Scientist: How does a small helical protein grip a surface where exposed aromatic rings lie among charged side chains and loop backbone? That is the problem at this site on adenosylcobinamide kinase from Eubacteriales.

The target sequence is: MLILVTGGSASGKSEYAEQCITMLHKGKNTLLYLATMQPYGEEGAARVEKHRKQRAQRHFDTLEWYQNLQEAPVPEHSDILLECMSNLAANEMFREEISPERIPVHIAECETRILDGVAHLLNACDNLVIVTNEVFSDTLSYDEFTLAYIQLLGHINAALAQMADEVVEVVYGIPVIHKQKAEIGEIKHETD

The starting minibinder is: MSRSERIKIMFQIIMAEVQEAKEEGFDLDNPEDREEFVERVKDKLEVYIEVDEEIIEQIIDLFL

Structure prediction before any mutation:
Amino acid sequence: MLILVTGGSASGKSEYAEQCITMLHKGKNTLLYLATMQPYGEEGAARVEKHRKQRAQRHFDTLEWYQNLQEAPVPEHSDILLECMSNLAANEMFREEISPERIPVHIAECETRILDGVAHLLNACDNLVIVTNEVFSDTLSYDEFTLAYIQLLGHINAALAQMADEVVEVVYGIPVIHKQKAEIGEIKHETD
Amino acid sequence: MSRSERIKIMFQIIMAEVQEAKEEGFDLDNPEDREEFVERVKDKLEVYIEVDEEIIEQIIDLFL
């Protein structure tokens, strides 16, 4: 099952996404937190270690993986919480120098790599919950690479929303369901 | 250092700092807390890159 969870950074989306994967989790599967935030410096490394310990208390194994999601060494029979697509998109978008005239092609190439990575996860796992941000240009004065990032993440989120079984936006801690598959429609049997 | 690498560092540090600020109890809707937060982000970024405060604030706003 694929669930896409979106919202602002203060929305409660991380808590909701953790509840989703925990509810889907089969006790025999690996419960995996896929962390995409790349640390910088000693403070970054200490923060990563603190978060690993906190997640272990909640029975998560942690994989820190920052780009090339297609190559991620995920266990068979896993339930994966990916947090978050916003970090992964930045890591992929800015992994190499970009000339301005190539921005449209570069966006398309990054989108393909990321979606191929998501397909890799879906083949290896039973359940996947992806946390993302909805980002919008509020002004026309954004730097051209910032605008490219906004466009890339928007394209990825749209593609993920089409692939997902459920799409949920969390606003002030309140889940707003935008897409939901009917459970009965998957089985096609008489009612009880 | 390449331009792409500088931009990557800005995004990664800012996203990490926004998350850290919430764990510390910063109220980024409070103007005084926001000003303190922006200065903290600027100081951390200046270790690696020459900073433009307007661009930093734009990236912060994407992830609030």

Colleague: The structures are modelled, so every effect on binding is a prediction, not a measurement. Each step is compared with the parent sequence, the best design so far.

Scientist: In the binder's first helix, Ser4 touches the target's Phe94 and hydrogen-bonds with its Glu96–Ile98 loop, while Ala16 grazes target Met37 and Arg47. Does S4K/A16I tighten or loosen the modelled complex?

Colleague: It loosens it greatly. Lys4 lies against Glu96 and Glu97 without the hydrogen bonds, Ile16 meets Met37, and binder Phe11 loses target Ala90. The blame can't be assigned from this pair alone.

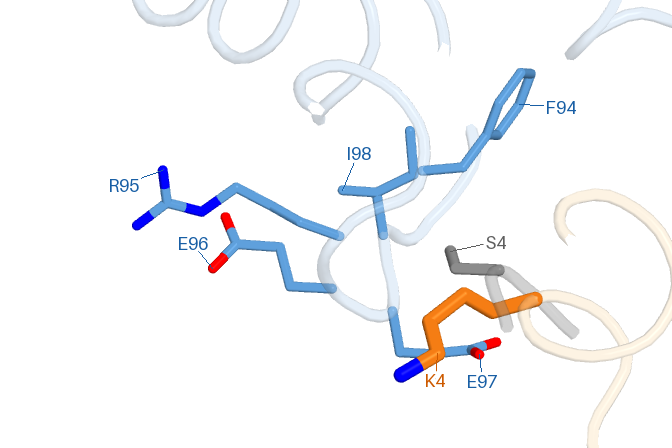
S4K near target Phe94 and Glu96–Ile98, with the old side chain gray, the new one orange and target residues blue. Throughout, dashed lines are the polar contacts of just the one model drawn; the text counts only contacts that most of the models share.

Scientist: Gln58, in the binder's third helix, rests on target Tyr142. Does binding rise after Q58I?

Colleague: No, it is predicted to fall. Isoleucine still touches Tyr142, so the contacts don't explain the loss.

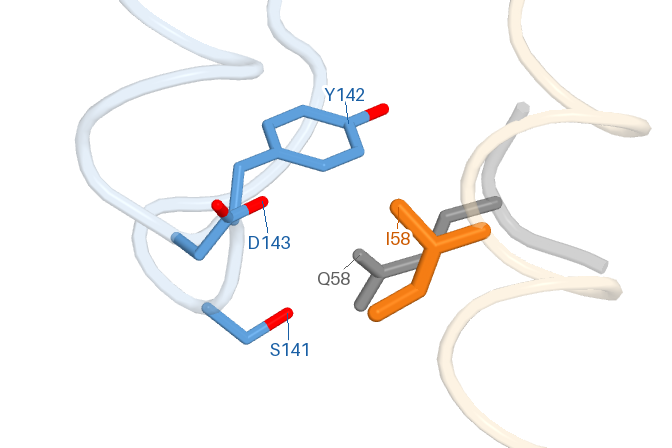
Q58I beside target Ser141, Tyr142 and Asp143.

Scientist: Binder Phe11 sits against target Ala90, Phe94 and Tyr149. What does F11R do to the interaction?

Colleague: It loosens the predicted interaction severely, and the binder can no longer be placed reliably. Presumably this greasy patch offers little compensation for burying a charge.

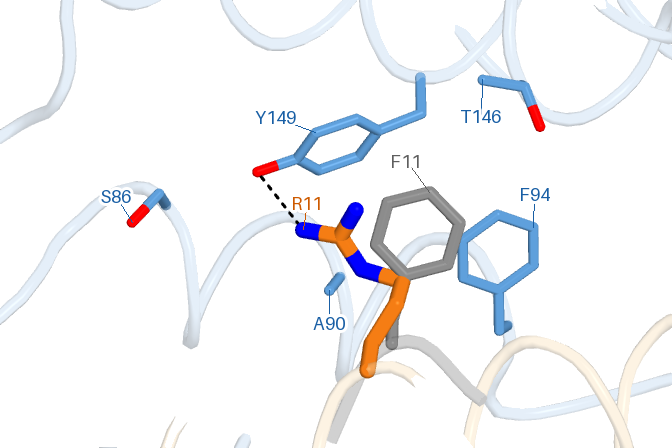
F11R among target Ala90, Phe94, Thr146 and Tyr149.

Scientist: Tyr48, in the binder's second helix, only brushes target Tyr40 and Gly41. Would ordering Y48H give me a better binder?

Colleague: No, the model expects an equivalent one. Histidine makes no lasting target contact, and the tyrosine probably contributes little.

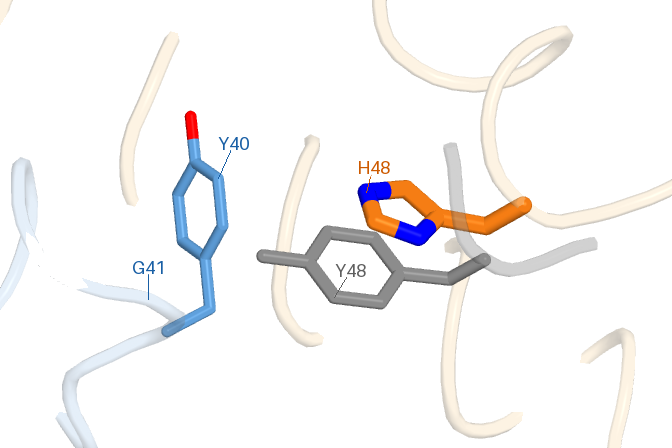
Y48H near target Tyr40 and Gly41.

Scientist: Binder Ile9 touches target Tyr40, and binder Met15 lies on target Ser86 and Asn87. Is I9F/M15V better, worse or equivalent?

Colleague: Much worse, by prediction. Phe9 keeps Tyr40, but Val15 hardly reaches Asn87. Lost reach is a plausible cause, though either replacement could be responsible.

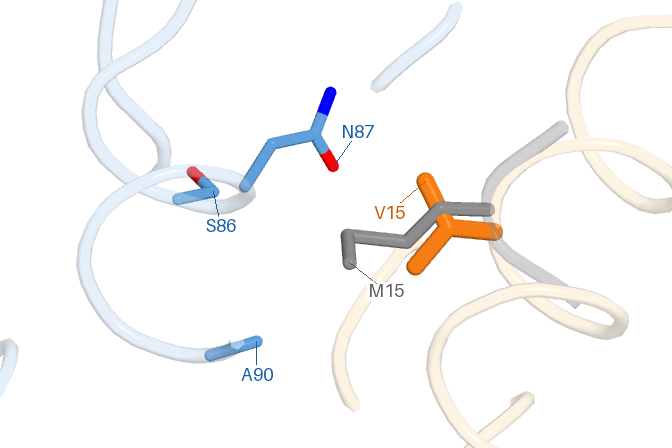
M15V beside target Ser86, Asn87 and Ala90.

Scientist: Binder Val18 skims target Ser9. How is binding affected by V18N?

Colleague: Negatively, in the model. Asn18 hydrogen-bonds to Ser9, but binder Phe11 loses target Phe94 and Tyr149. The new bond may not repay that disturbed packing.

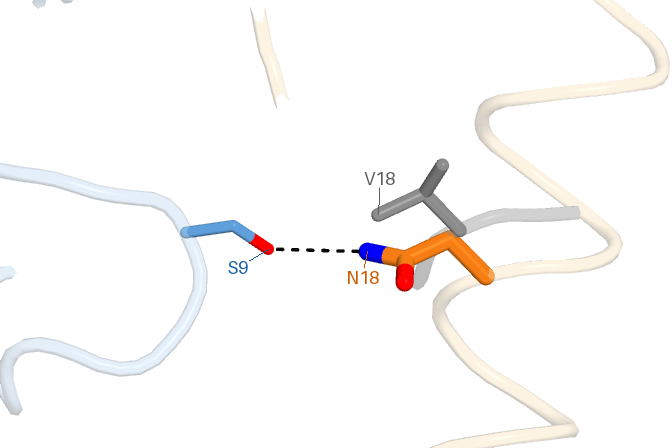
V18N next to target Ser9.

Scientist: Back to binder Phe11, on its patch around target Phe94, and Gln58, on target Tyr142. Does F11T/Q58V tighten or loosen the complex?

Colleague: The computed complex is far looser. Val58 keeps Tyr142, but Thr11 scarcely meets Phe94, and binder Phe63 loses its backbone hydrogen bond to target Ser9. A small polar residue may suit the patch poorly, but Q58V could also contribute.

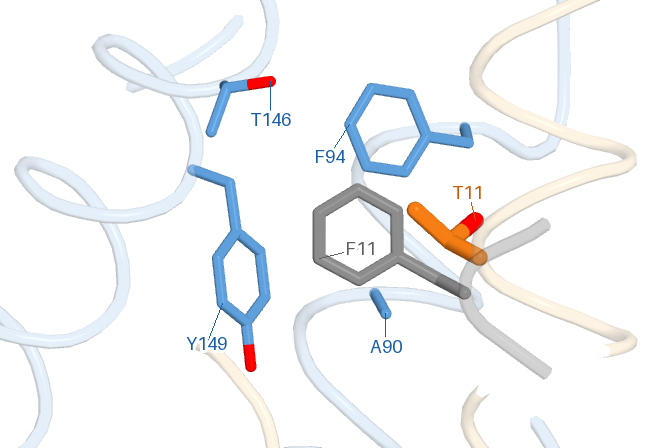
F11T among target Ala90, Phe94, Thr146 and Tyr149.

Scientist: Does binding rise if F11V alone replaces that ring against target Ala90, Phe94 and Tyr149?

Colleague: No, predicted binding stays about flat. Val11 keeps only Ala90, while binder Gln12 gains a hydrogen bond to target Asn87. Valine resembles threonine in shape, which suggests that being nonpolar matters more here than being large.

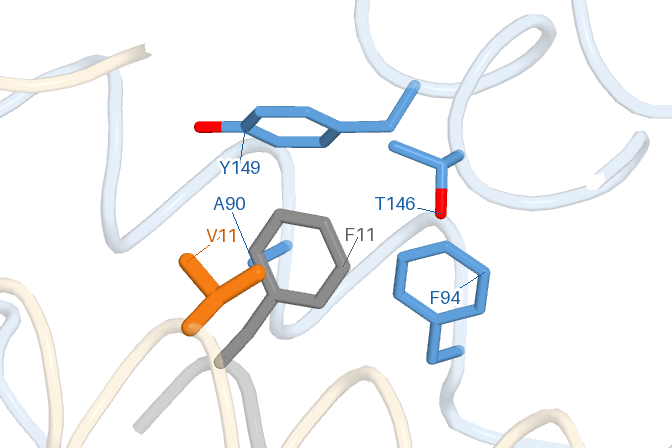
F11V facing target Ala90, Phe94, Thr146 and Tyr149.

Scientist: What does S4K do by itself, where the serine touches target Phe94 and bonds to the neighbouring loop?

Colleague: It loosens the modelled interaction. Lys4 touches Phe94, Glu96 and Glu97 but forms no salt bridge, so it seems to give up hydrogen bonds for little return. The loss is smaller than with S4K/A16I, suggesting that Ile16 adds a cost there.

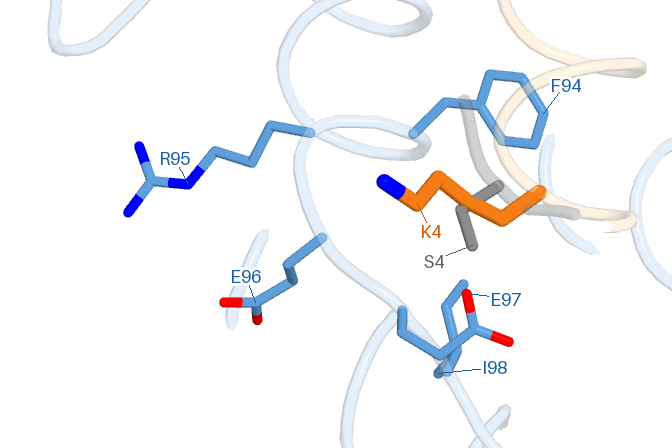
S4K beside target Phe94, Glu96, Glu97 and Ile98.

Scientist: Binder Gln19 has no stable partner on the target. Would ordering Q19S give me a better binder?

Colleague: Yes, a better one by prediction, and it becomes the parent sequence. Ser19 only grazes target Ser9 and Ala10, and binder Glu20 comes near the like-charged target Glu43. Those contacts don't explain the gain; perhaps a smaller side chain lets the helix settle.

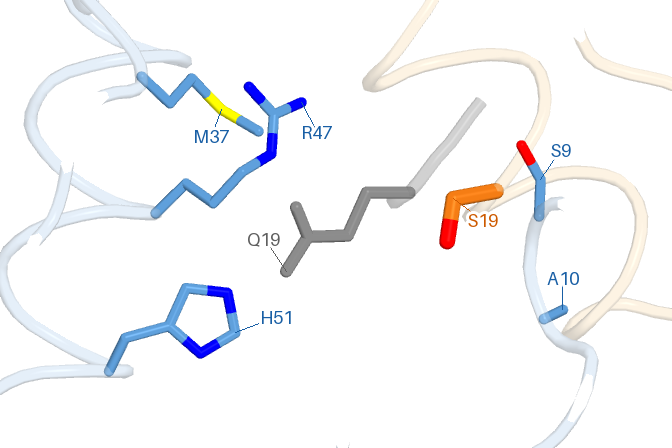
Q19S among target Ser9, Ala10, Met37, Arg47 and His51.

Scientist: In this parent, Ser4 touches target Phe94 and Glu97 and hydrogen-bonds with Glu96 and Glu97. Is S4F better, worse or equivalent?

Colleague: Better in the model, so Phe4 is carried forward with Ser19. The binder shifts, and the ring nestles against target Phe94, Glu96, Glu97, Ile98 and Phe145. Binder Lys8 gains a hydrogen bond to the Phe94 backbone. Like lysine, phenylalanine gives up the serine's bonds, but it probably repays them by burying more nonpolar surface.

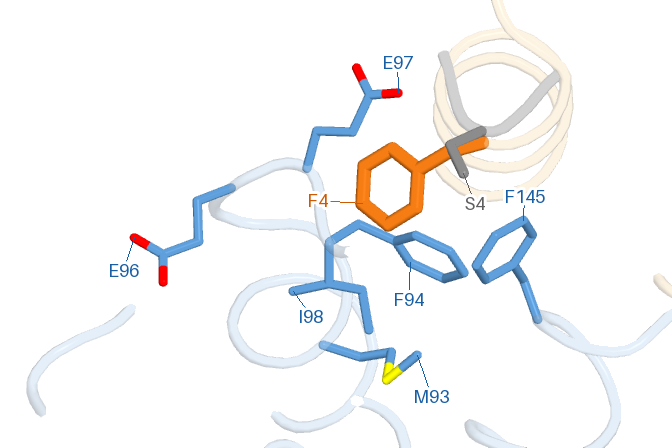
S4F near target Phe94, Glu96–Ile98 and Phe145, with the old binder laid onto the new pose.

Scientist: Binder Phe11 now touches target Phe94, Thr146 and Tyr149. Binder Leu62 lies on target Tyr142, Tyr149 and Ile150, with a backbone hydrogen bond to Asn133. How is binding affected by F11Q/L62V?

Colleague: Very negatively, the model says. Gln11 makes only faint contact with Ala90 and Phe94, while Val62 keeps the packing but loses the hydrogen bond. This fits a dislike of polarity at position 11, without isolating it.

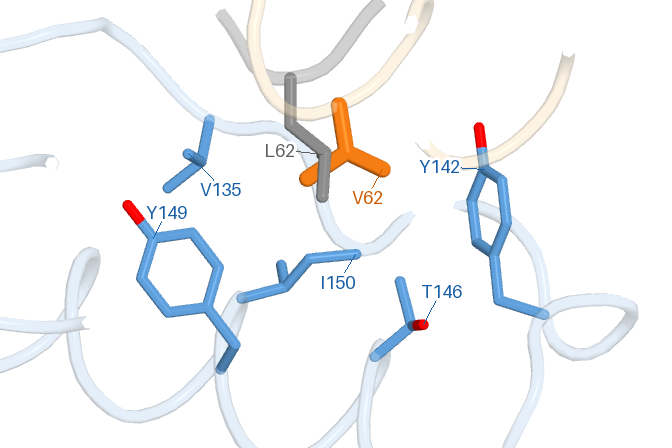
L62V among target Tyr142, Thr146, Tyr149 and Ile150.

Scientist: Binder Glu20 forms salt bridges with target Arg47 and Lys50 and a hydrogen bond with His51. The binder's terminal Leu64 brushes target Gly7–Ser9 and Asn133. Does E20R/L64A tighten or loosen the complex?

Colleague: It tightens the modelled complex, and both replacements join the parent sequence. Arg20 pairs with target Glu43, despite sitting near Arg47, which now engages binder Ser19 and Glu23. Ala64 rests on Ser9, and its backbone hydrogen-bonds to target Lys13 and Asn133. Rearranged charge pairs or a snugger chain end could explain the gain, and neither can take sole credit.

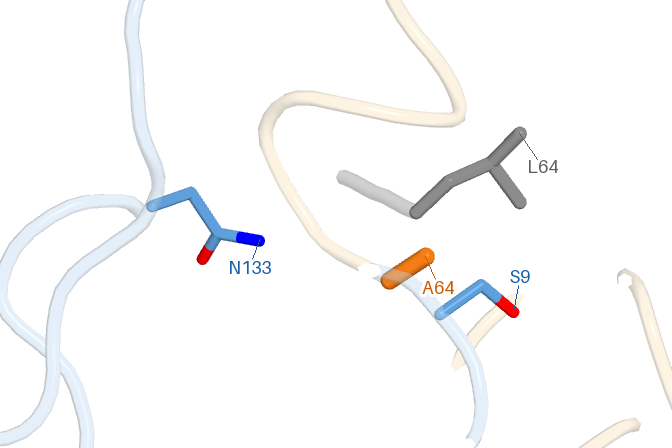
L64A beside target Ser9 and Asn133.

Scientist: Binder Met15 now lies on target Met37, Asn87 and Ala90. Does binding rise after M15Q?

Colleague: No, it stays about level in the prediction, so methionine remains. Gln15 hydrogen-bonds to Asn87, which may offset the lost packing. Glutamine also has roughly methionine's reach, unlike valine.

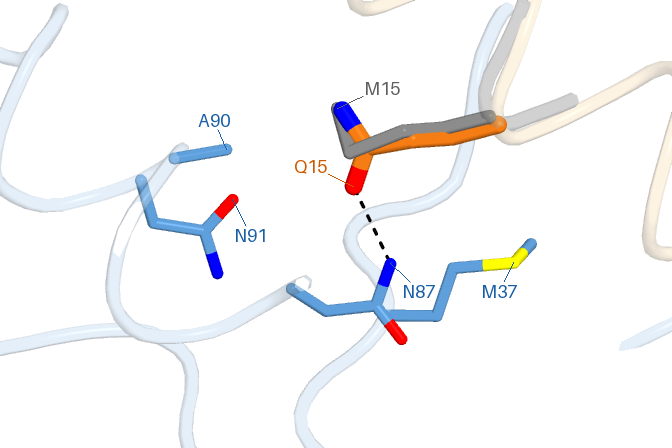
M15Q among target Met37, Asn87, Ala90 and Asn91.

Scientist: Binder Ile7 touches target Phe94, Asp143 and Phe145, and binder Ala16 touches target Tyr40. What does I7V/A16Y do to the interaction?

Colleague: Nothing notable; the predicted interaction holds. Val7 keeps the same partners, and Tyr16 hydrogen-bonds to target Glu43. The effects could be small or could cancel.

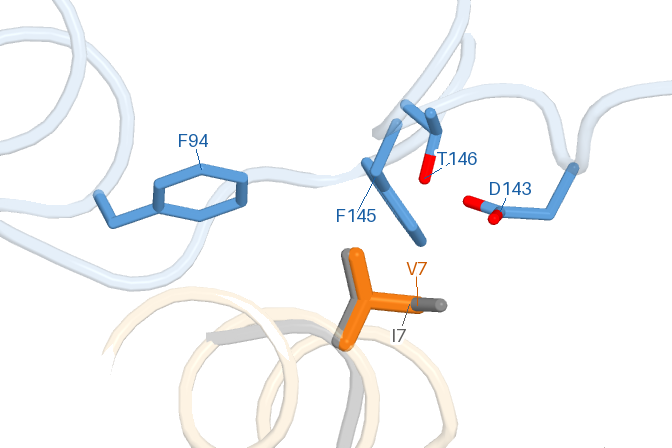
I7V, from the paired replacement, near target Phe94, Asp143 and Phe145.

Scientist: Would ordering I7V alone, trimming the side chain that meets target Phe94, Asp143 and Phe145, give me a better binder?

Colleague: No, an equivalent one is expected, and the parent sequence stays. Valine keeps those contacts, so the extra methyl group seems dispensable. By inference, A16Y also does little.

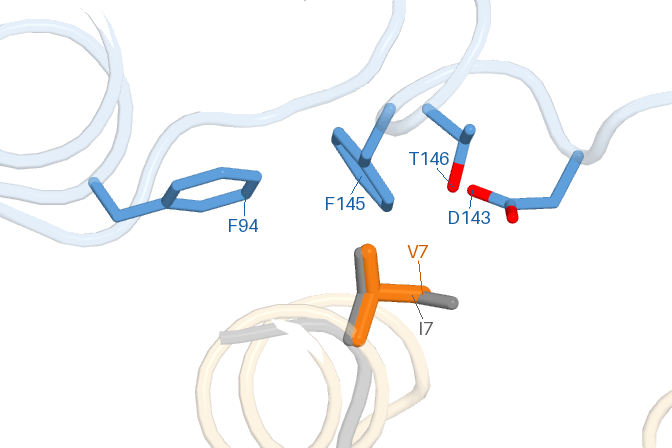
I7V beside target Phe94, Asp143, Phe145 and Thr146.

Scientist: Which design is best overall?

Colleague: The one carrying S4F/Q19S/E20R/L64A. It is predicted to bind far better than the start, with a confidently modelled interface.

Its sequence is: MSRFERIKIMFQIIMAEVSRAKEEGFDLDNPEDREEFVERVKDKLEVYIEVDEEIIEQIIDLFA

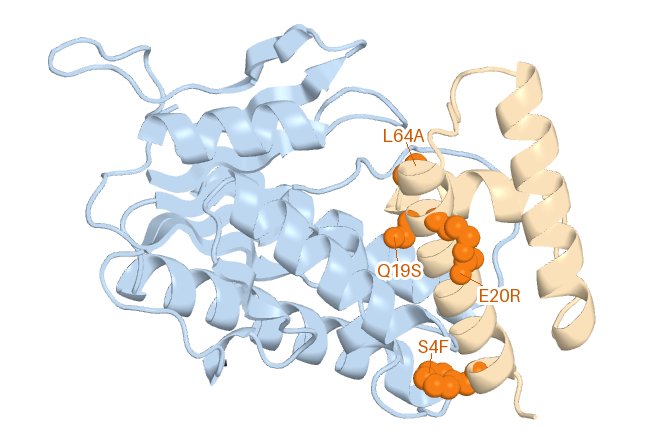
The final complex, with the target pale blue, the binder pale orange and side chains that differ from the start as orange spheres.

Scientist: What does this target want from a binder?

Colleague: The predictions favor a nonpolar face on the first helix, covering target Phe94, Phe145 and Tyr149. That means phenylalanine at binder position 4, isoleucine or valine at 7, and a hydrophobic residue at 11. Position 15 accepts a long side chain, either methionine or glutamine.

Further along, they favor a small serine at 19, with binder Arg20 and Glu23 facing target Glu43 and Arg47. At the far end, binder Leu62 and Phe63 cover target Tyr149, and Ala64 offers its backbone to target Lys13 and Asn133, although Ala64 and Arg20 are supported only as a pair.

They argue against lysine at 4, asparagine at 18, isoleucine at 58 and, most strongly, arginine at 11, where other polar residues are suspect too.